Side-chain chemistry of a minibinder for a streptococcal DUF4178 protein

A surface that mixes aromatic rings, hydroxyl groups and charges of both signs poses an awkward problem: a binder must cover the nonpolar parts while replacing the water it strips from the polar ones. The DUF4178 domain-containing protein from Streptococcus presented such a site, built mostly of strands and loops, and an 87-residue minibinder faced it with two helices.

Target sequence: MYKLQSIEEYGTTRVLILENVDTGRQERCFDDSLLLDFNNFEFMKVGNSYQCKILLVGKVDSAGELFTYLGKERVGSKKLLKLAGSDQSLYYLDEGGVWYTLQENQSLMVSYSRKDLIQVEETIHPSLR

Starting binder sequence: SEQEKKEEAMRELVLFVEDLIPKIRALAKEDPARAREIARKAWKTVKFMKKAVPELRDRDLIAAARKVIEEYEELLRELGLPEVIGQ

Here is the predicted structure of the unmutated complex.
């Protein structure tokens, strides 16, 4: 559950500043869903809280940050790795480039450059549908 | 700082446009009308980037932004949308 604190607009794209209501962690999430007129995240309002799924745009990398692997989850048409941060915040990672079997609850190091918003409530980002 | 936030936002936009260009090209092979629609919508972000470049101080970021903006303008010409560049 995330509270939308503010929106930074950059033409058709935006950055959403979210607060995880369980951990207090602030998340800076990129949102390009407005490239389509429907099934986007335009309905979000500052001050409201939403169930959100956040993708780490990156890869498994021994120099990265430590996460706990929680298993795979399908989001739309894609199967993603579900990860927990040290504060129990949840994230997703594309499974590309991970060729070995991961065990539930194993440590995984991830390096990422951006966080993308891929689902809000029942609305799944158009690129994952 | 305010400058650091501005340049971080620009880095995110550069990565976004770098990834978007090949996706639009691929889509144009199967659905050119939809590729053109998406390209027109994303121009608003690229236009923002063009206006923001003079405010940047990081030389590597300036170069990356200029490169991806030029590539996007070439994409618009390839899609038959050169008039969008002036908008």
């Amino acid at each position: 559950m995330y509270k939308l604190q503010s929106i930074e607009e950059y033409g058709t794209t935006r950055v959403l500043i979210l607060e995880n209501v369980d951990t207090g962690r602030q998340e800076r999430c990129f949102d390009d869903s407005l490239l389509l007129d429907f099934n986007n995240f335009e309905f979000m309002k500052v001050g409201n809280s939403y169930q959100c799924k956040i993708l780490l745009v990156g890869k498994v990398d021994s120099a990265g940050e430590l996460f706990t692997y929680l298993g795979k989850e399908r989001v739309g048409s894609k199967k993603l790795l579900k990860l927990a941060g040290s504060d129990q915040s949840l994230y997703y990672l594309d499974e590309g480039g991970v060729w070995y079997t991961l065990q539930e609850n194993q440590s995984l190091m991830v390096s990422y450059s951006r966080k993308d918003l891929i689902q809000v409530e029942e609305t799944i980002h158009p690129s994952l549908r | 700082s305010e400058q650091e936030k501005k340049e971080e936002a620009m880095r995110e936009l550069v990565l976004f446009v770098e990834d978007l260009i090949p996706k639009i090209r691929a889509l144009a092979k199967e659905d050119p009308a939809r590729a053109r629609e998406i390209a027109r919508k994303a121009w608003k972000t690229v236009k923002f980037m063009k206006k923001a470049v003079p405010e940047l101080r990081d030389r590597d970021l300036i170069a990356a932004a200029r490169k991806v903006i030029e590539e996007y303008e070439e994409l618009l010409r390839e899609l038959g949308l050169p008039e969008v560049i002036g908008q």

Every complex described here was modeled, and every outcome was a prediction drawn from those models rather than a measurement. Each round applied its swaps to the parent sequence, meaning the best design up to that point, and only an improvement replaced that parent.

Round 1. Phe16Tyr/Ile38Phe changed a residue on each helix. In helix 1, binder Phe16 had rested against target Thr13, Phe30, Asp32 and Leu35, while Ile38 in helix 2 had touched target Leu36. Computed binding stayed about level, and the parent was kept. Tyr16 hydrogen-bonded to target Asp32 and traded Leu35 for Arg114, and Phe38 reached both target leucines. Binder Glu12 lost its contact with target Arg114, so gains and losses may have canceled.

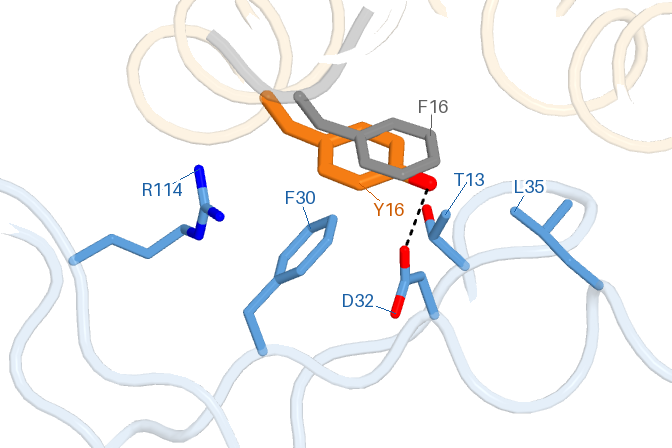
Phe16Tyr, with the old side chain in gray, the new one in orange, and target Thr13, Phe30, Asp32, Leu35 and Arg114 in blue. Each close-up shows one of several predicted models, with close polar atoms joined by dashes; only those that persist from model to model count as bonds in the text.

Round 2. Glu37Lys/Lys44Ile/Thr45Leu altered helix 2. Glu37 had sat near the like charge of target Asp37, and Lys44 against target Gly11. Thr45 had hydrogen-bonded to the target backbone at Tyr10, Thr12 and Thr13, and to the Thr13 side chain. The variant was predicted to bind far worse and could not be placed reliably on the target. Leucine's lack of a hydroxyl was a plausible cause, though the other swaps may have contributed.

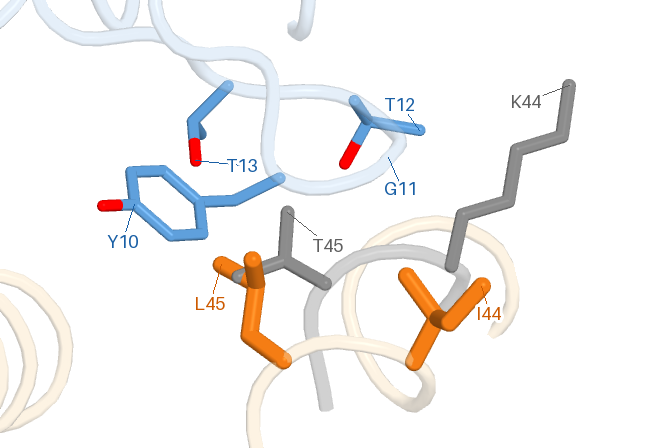
Thr45Leu and Lys44Ile beside target Tyr10, Gly11, Thr12 and Thr13.

Round 3. Leu13Trp/Val14Ile/Phe16Tyr fell within helix 1. Leu13 had lain against target Tyr10 and Phe30, Val14 had made no lasting contact, and Phe16 had covered the patch around target Phe30. This design underperformed badly in silico. Tyr16 again bonded to target Asp32, but Trp13 kept only target Tyr10, which binder Ala9 no longer touched. Since Tyr16 had been tolerated in round 1, the bulky indole was the likelier culprit.

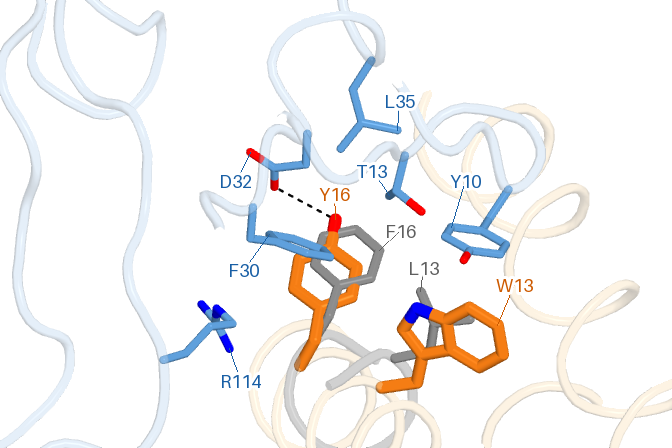
Phe16Tyr and Leu13Trp with target Tyr10, Thr13, Phe30 and Asp32.

Round 4. Asp19Glu/Phe48Tyr replaced a helix 1 aspartate that had no regular partner and a helix 2 ring that leaned on target Tyr10. Computed binding went up, and the variant became the parent sequence. Glu19 formed a salt bridge with target Arg114, which binder Leu15 now also touched, while Tyr48 stayed on target Tyr10. Glutamate's extra methylene probably brought the charge within reach, although the swaps were not tested separately.

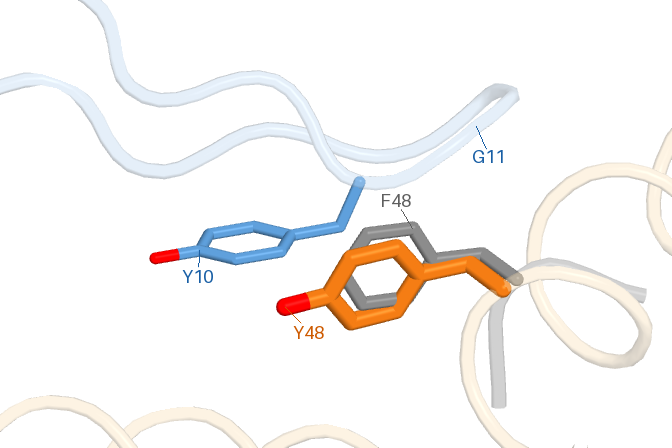
Phe48Tyr next to target Tyr10 and Gly11.

Round 5. The swaps were Glu8Asp/Phe16Met/Lys41Leu. In this parent, binder Glu8 had paired with target Arg28, and Phe16 had occupied its usual patch. Lys41, in helix 2, had made a backbone hydrogen bond to target Thr12, a contact with Leu35 and a salt bridge with Asp37. By the model, the variant was far less likely to bind, and no dependable arrangement emerged. Removing a ring and a charge pair together may have left too little to hold the helices against the target.

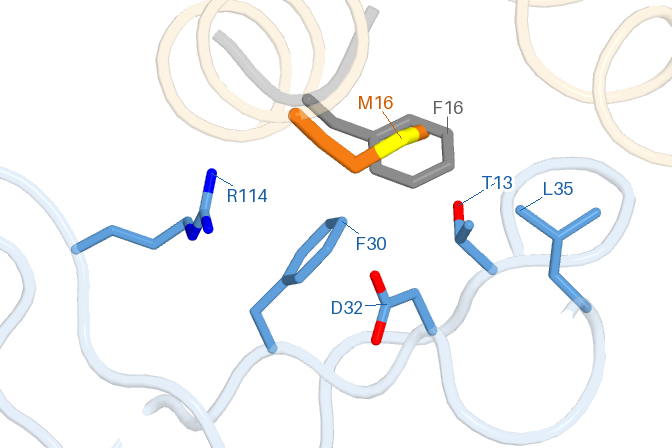
Phe16Met among target Thr13, Phe30, Asp32, Leu35 and Arg114.

Round 6. Leu15Glu/Phe16Tyr changed neighbors in helix 1, where Leu15 had touched target Arg114 and Phe16 had lain over target Thr13, Phe30, Asp32 and Leu35. The pair outperformed the parent in silico and was carried forward. Glu15 made a salt bridge with target Arg114 and a hydrogen bond to Ser113, and Tyr16 bonded to target Asp32, although binder Glu8 lost its salt bridge. Both new side chains seemed to supply partners for polar target groups that had faced hydrocarbon.

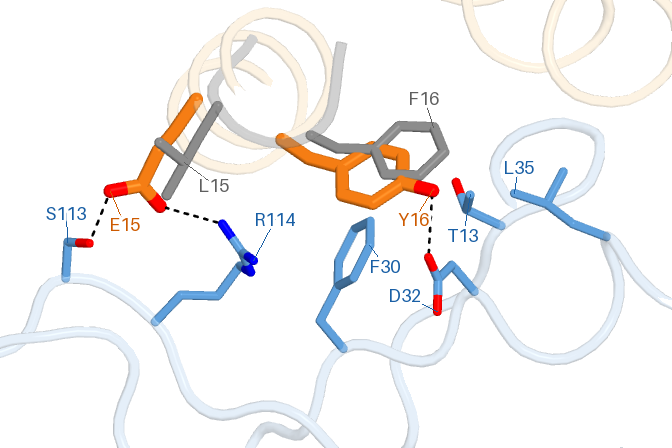
Phe16Tyr and Leu15Glu with target Phe30, Asp32, Ser113 and Arg114.

Round 7. Ala9Gly/Glu15Leu removed a helix 1 methyl group that touched target Tyr10 and the carboxylate that engaged target Ser113 and Arg114. Computed binding went down. Gly9 only grazed target Arg28, and Leu15 hardly reached the glutamate's former partners. The missing polar bonds offered one explanation, and glycine's tendency to loosen a helix offered another.

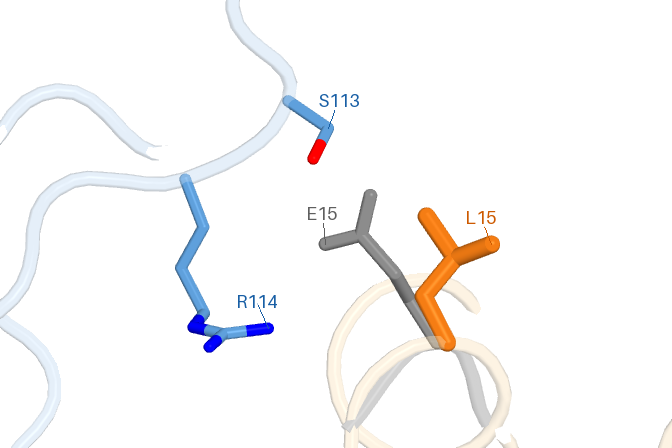
Glu15Leu opposite target Ser113 and Arg114.

Round 8. Glu12Tyr/Glu15Asn/Glu19Asn exchanged the acids on successive turns of helix 1. Glu12 had paired with target Arg28, and the others with target Arg114. The model predicted much worse binding. Tyr12 lay against target Arg114 and Asn15 hydrogen-bonded to it, while Asn19 found no steady partner. Neutral contacts, including new ones from helix 2 to target Thr12, apparently could not replace the attraction between an acidic stripe and the arginines.

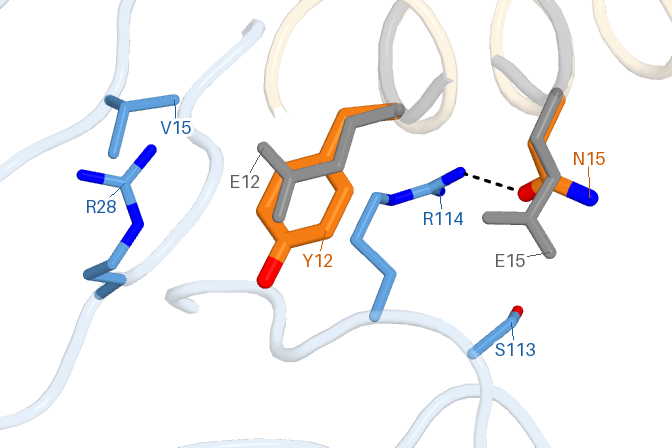
Glu12Tyr and Glu15Asn near target Val15, Arg28, Ser113 and Arg114.

Round 9. In Glu8Gln/Glu15Leu, binder Glu8 had been without a lasting contact, whereas Glu15 had held target Ser113 and Arg114. The variant underperformed in silico. Gln8 remained unengaged, and Leu15 merely brushed those target residues. Leucine at position 15 had now accompanied a decline alongside different companion swaps, which suggested that the glutamate itself mattered.

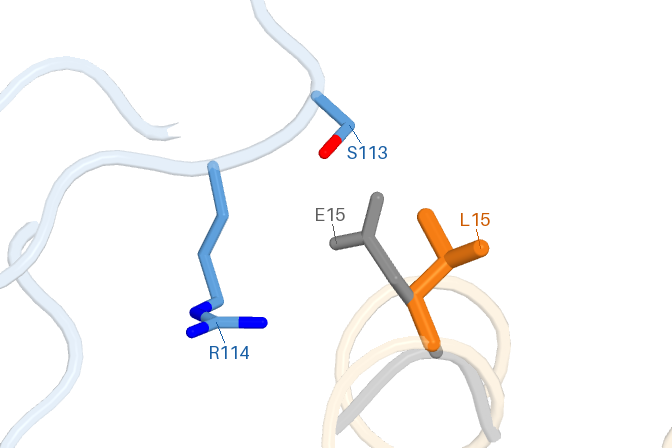
Glu15Leu shown with target Ser113 and Arg114.

Round 10. Leu13Ala/Glu15Lys/Tyr16Ile reworked the middle of helix 1. Leu13 had contacted target Tyr10 and Phe30, Glu15 had paired with target Arg114, and Tyr16 had covered target Thr13 and Phe30 while bonding to Asp32. Computed binding fell steeply, and the binder's placement became uncertain. Smaller side chains presumably left the target's rings poorly covered, while lysine would have set a positive charge beside an arginine.

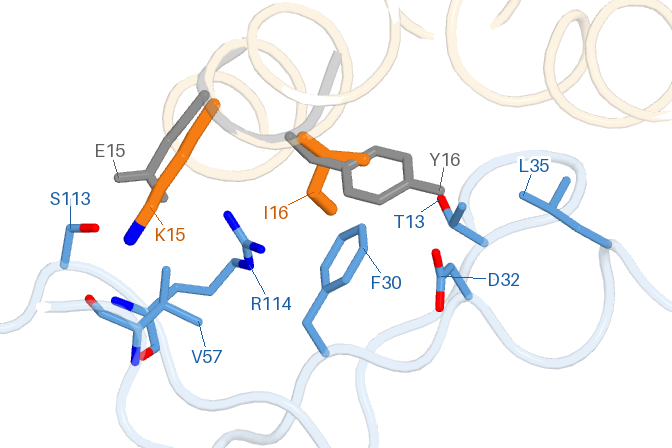
Tyr16Ile and Glu15Lys, overlaid on the parent's pose, with target Phe30, Asp32, Ser113 and Arg114.

Round 11. Glu12Gln/Glu19Leu replaced the acids paired with target Arg28 and Arg114, respectively. The result was less likely to bind, by the model. Gln12 made only glancing contact with target Val15, Ser113 and Arg114, Leu19 had no regular partner, and binder Leu13 slipped off target Phe30. The loss was milder than in round 8, perhaps because Glu15 remained.

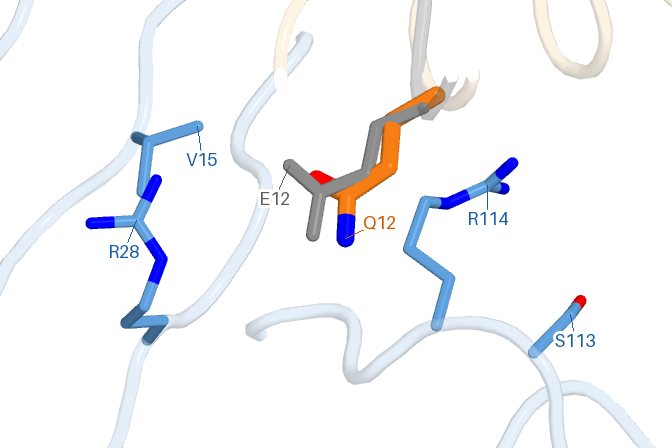
Glu12Gln amid target Val15, Arg28, Ser113 and Arg114.

Round 12. Glu12Trp/Leu13Trp/Thr45Leu enlarged side chains on both helices. Glu12 had paired with target Arg28, Leu13 had met target Tyr10 and Phe30, and Thr45 had bonded to the target stretch from Tyr10 to Thr13. This variant was predicted to bind far worse. Trp12 spread over target Val15, Arg28 and Arg114 and bonded to the Ser113 backbone, but Trp13 missed target Phe30 and Leu45 made no hydrogen bonds. The added surface apparently did not repay the lost polar interactions.

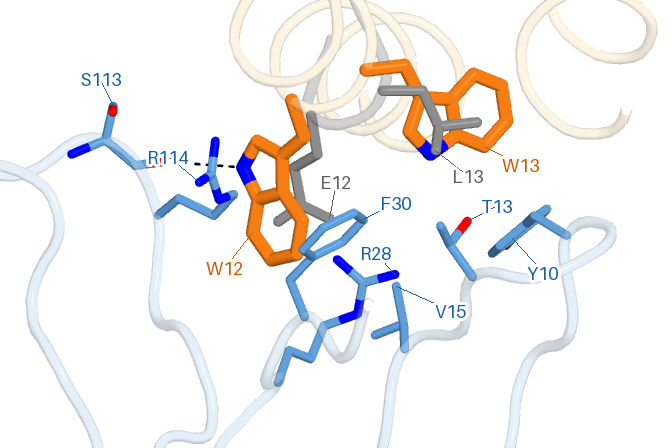
Glu12Trp and Leu13Trp with target Tyr10, Val15, Arg28, Phe30 and Arg114.

Round 13. Tyr16Leu/Tyr48Phe substituted the tyrosine that spanned target Thr13, Phe30, Asp32 and Arg114, and the one resting on target Tyr10. Computed binding dropped sharply. Phe48 preserved its contact, but Leu16 retained only target Phe30, and new contacts elsewhere did not compensate. Because phenylalanine had served at position 48 in the starting design, the missing ring at 16 seemed the larger cost.

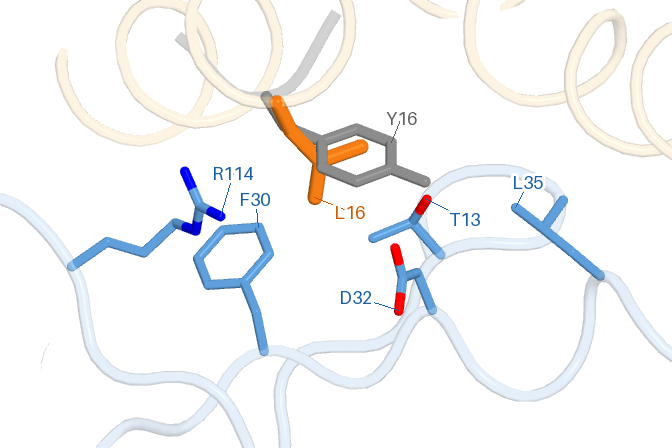
Tyr16Leu facing target Thr13, Phe30, Asp32, Leu35 and Arg114.

Round 14. Glu12Ile/Ile38Lys replaced the salt-bridge partner of target Arg28 and an isoleucine that scarcely reached target Leu35. The variant performed about the same in silico and was not adopted. Ile12 settled against target Phe30, Lys38 lay along target Leu35, and helix 2 gained contacts with target Thr12. The salt bridge at position 12 thus appeared replaceable, at least when other contacts formed.

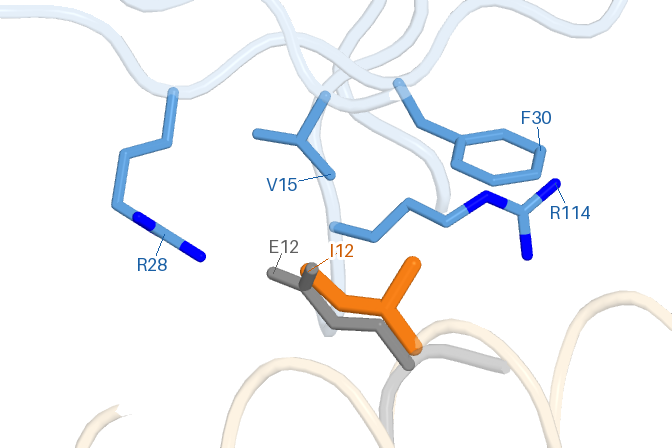
Glu12Ile beside target Val15, Arg28, Phe30 and Arg114.

Round 15. Glu15Asn/Tyr16Leu/Tyr48Leu involved separate parts of the site. Glu15 had engaged target Ser113 and Arg114, Tyr16 the patch around target Phe30, and Tyr48 the ring of target Tyr10. The model rated binding much less likely and gave no trustworthy complex. The contacts therefore offered no explanation, though the result agreed with earlier declines when Glu15 or Tyr16 was replaced.

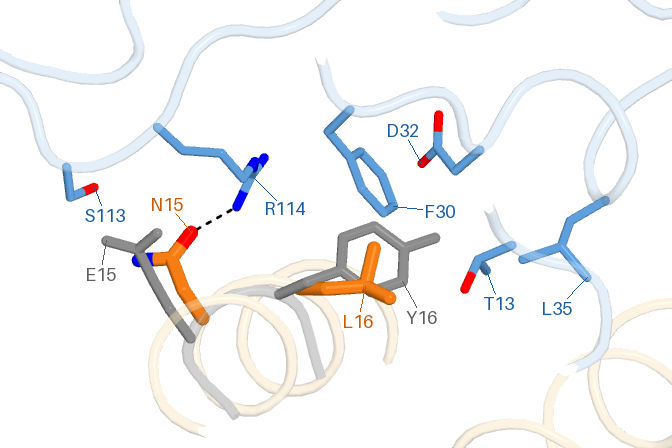
Tyr16Leu and Glu15Asn with target Phe30, Asp32, Ser113 and Arg114.

Round 16. Glu8Gln/Lys44Pro/Tyr48Trp changed an unengaged glutamate, the lysine against target Gly11 and the tyrosine against target Tyr10. This design was predicted to bind better and became the parent sequence. Pro44 and Trp48 kept their predecessors' partners, and Gln8 just brushed target Arg28, so the contacts did not clearly explain the gain. A broader ring on the target's tyrosine or a compact proline beside its glycine may have fitted more closely.

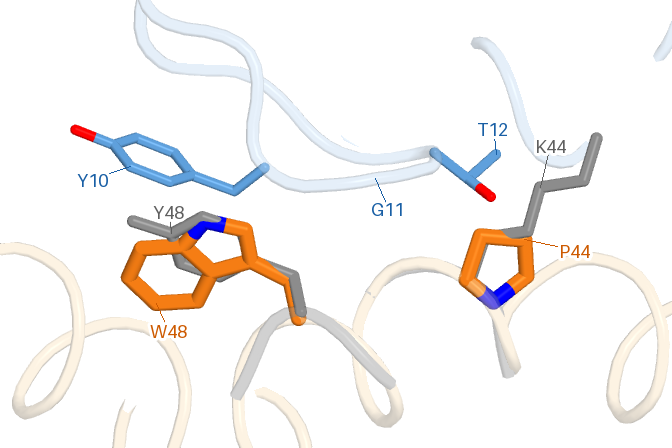
Lys44Pro and Tyr48Trp alongside target Tyr10, Gly11 and Thr12.

Round 17. Lys5Arg/Leu56Ile made conservative changes. Lys5, early in helix 1, had formed a salt bridge with the target's Glu8, while Leu56 sat in a binder loop without a lasting contact. Computed binding was essentially unchanged, so the parent stayed. Arg5 still touched the target glutamate but lacked the salt bridge, suggesting that this pairing contributed little.

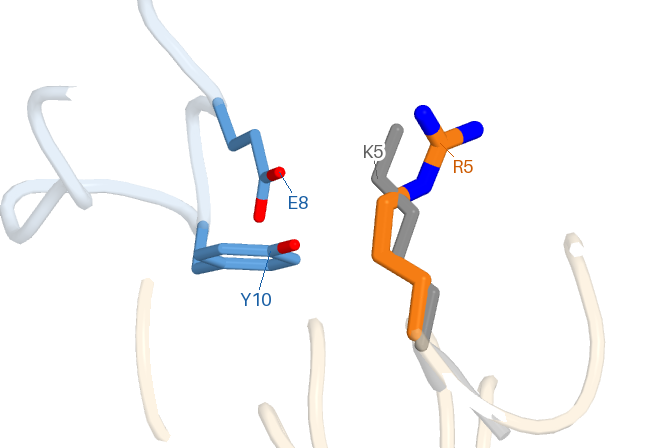
Lys5Arg near target Glu8 and Tyr10.

Round 18. Glu12Asp/Tyr16Val shortened side chains in helix 1. Glu12 had paired with target Arg28 and touched Arg114, and Tyr16 had contacted target Thr13, Phe30 and Asp32. The variant underperformed its parent in silico. Asp12 preserved the glutamate's interactions, whereas Val16 touched target Phe30 and Arg114 but lost Thr13 and the hydrogen bond to Asp32. That contrast pointed to position 16 as the probable cause.

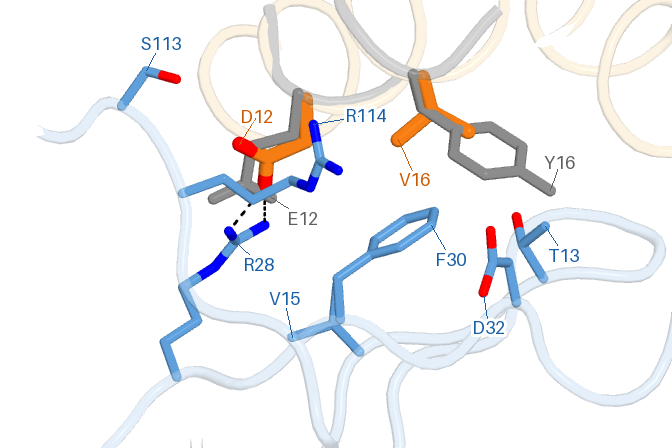
Tyr16Val and Glu12Asp with target Thr13, Arg28, Phe30, Asp32 and Arg114.

Round 19. Leu13Trp/Thr45Leu replaced the leucine against target Tyr10 and Phe30 and the threonine bonded to the target backbone. Computed binding went down by a wide margin. Trp13 reached target Tyr10, Thr13, Val15 and Phe30, but binder Tyr16 lost its hold on target Thr13 and Phe30, and Leu45 only skimmed the surface. The indole seemed to gain contacts at its neighbor's expense, while leucine could not reproduce threonine's hydrogen bonds.

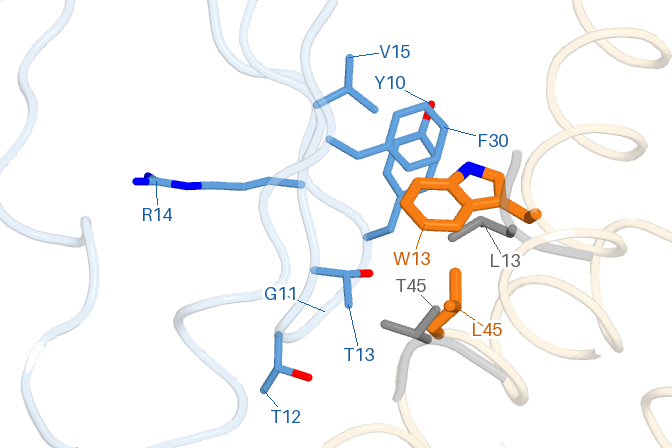
Leu13Trp and Thr45Leu with target Tyr10, Thr12, Thr13, Val15 and Phe30.

The best design overall was the variant from round 16. It differed from the start by Glu8Gln/Leu15Glu/Phe16Tyr/Asp19Glu/Lys44Pro/Phe48Trp and was predicted to bind far better, with a confidently modeled interface.

Final binder sequence: SEQEKKEQAMRELVEYVEELIPKIRALAKEDPARAREIARKAWPTVKWMKKAVPELRDRDLIAAARKVIEEYEELLRELGLPEVIGQ

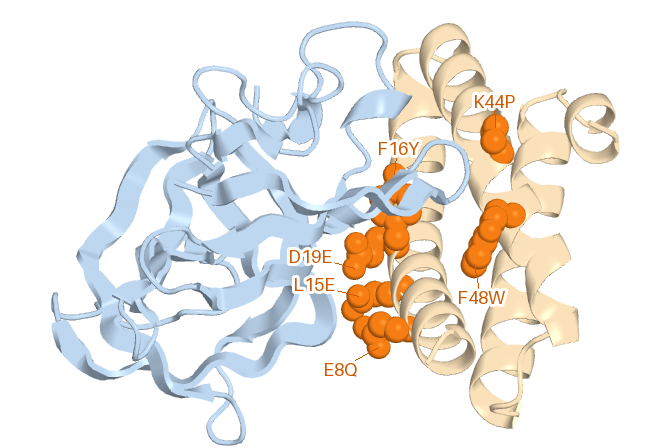
The whole final complex, with the target in pale blue, the binder in pale orange and the side chains that differ from the start as orange spheres.

On binder helix 1, the predictions favored a nonpolar center edged with acids. Position 16 did best with an aromatic ring over target Thr13 and Phe30, and tyrosine added a hydrogen bond to target Asp32. Leucine suited position 13, against target Tyr10 and Phe30, with Ala9 alongside. Glutamates at 15 and 19 matched target Arg114, the evidence being stronger for 15. Glu12 paired with target Arg28 but, like binder Lys5, appeared open to substitution.

On helix 2, the predictions favored threonine at 45 to bond with the target backbone and an aromatic residue at 48 against target Tyr10. The best design used tryptophan there, together with proline at 44 against target Gly11, and it retained Lys41 opposite target Asp37. Because swaps always came in groups, these preferences were inferred from patterns across variants. The changes to avoid, by the model, were a nonaromatic residue at 16, tryptophan or alanine at 13, leucine at 45, and any loss of the negative charges at 15 and 19.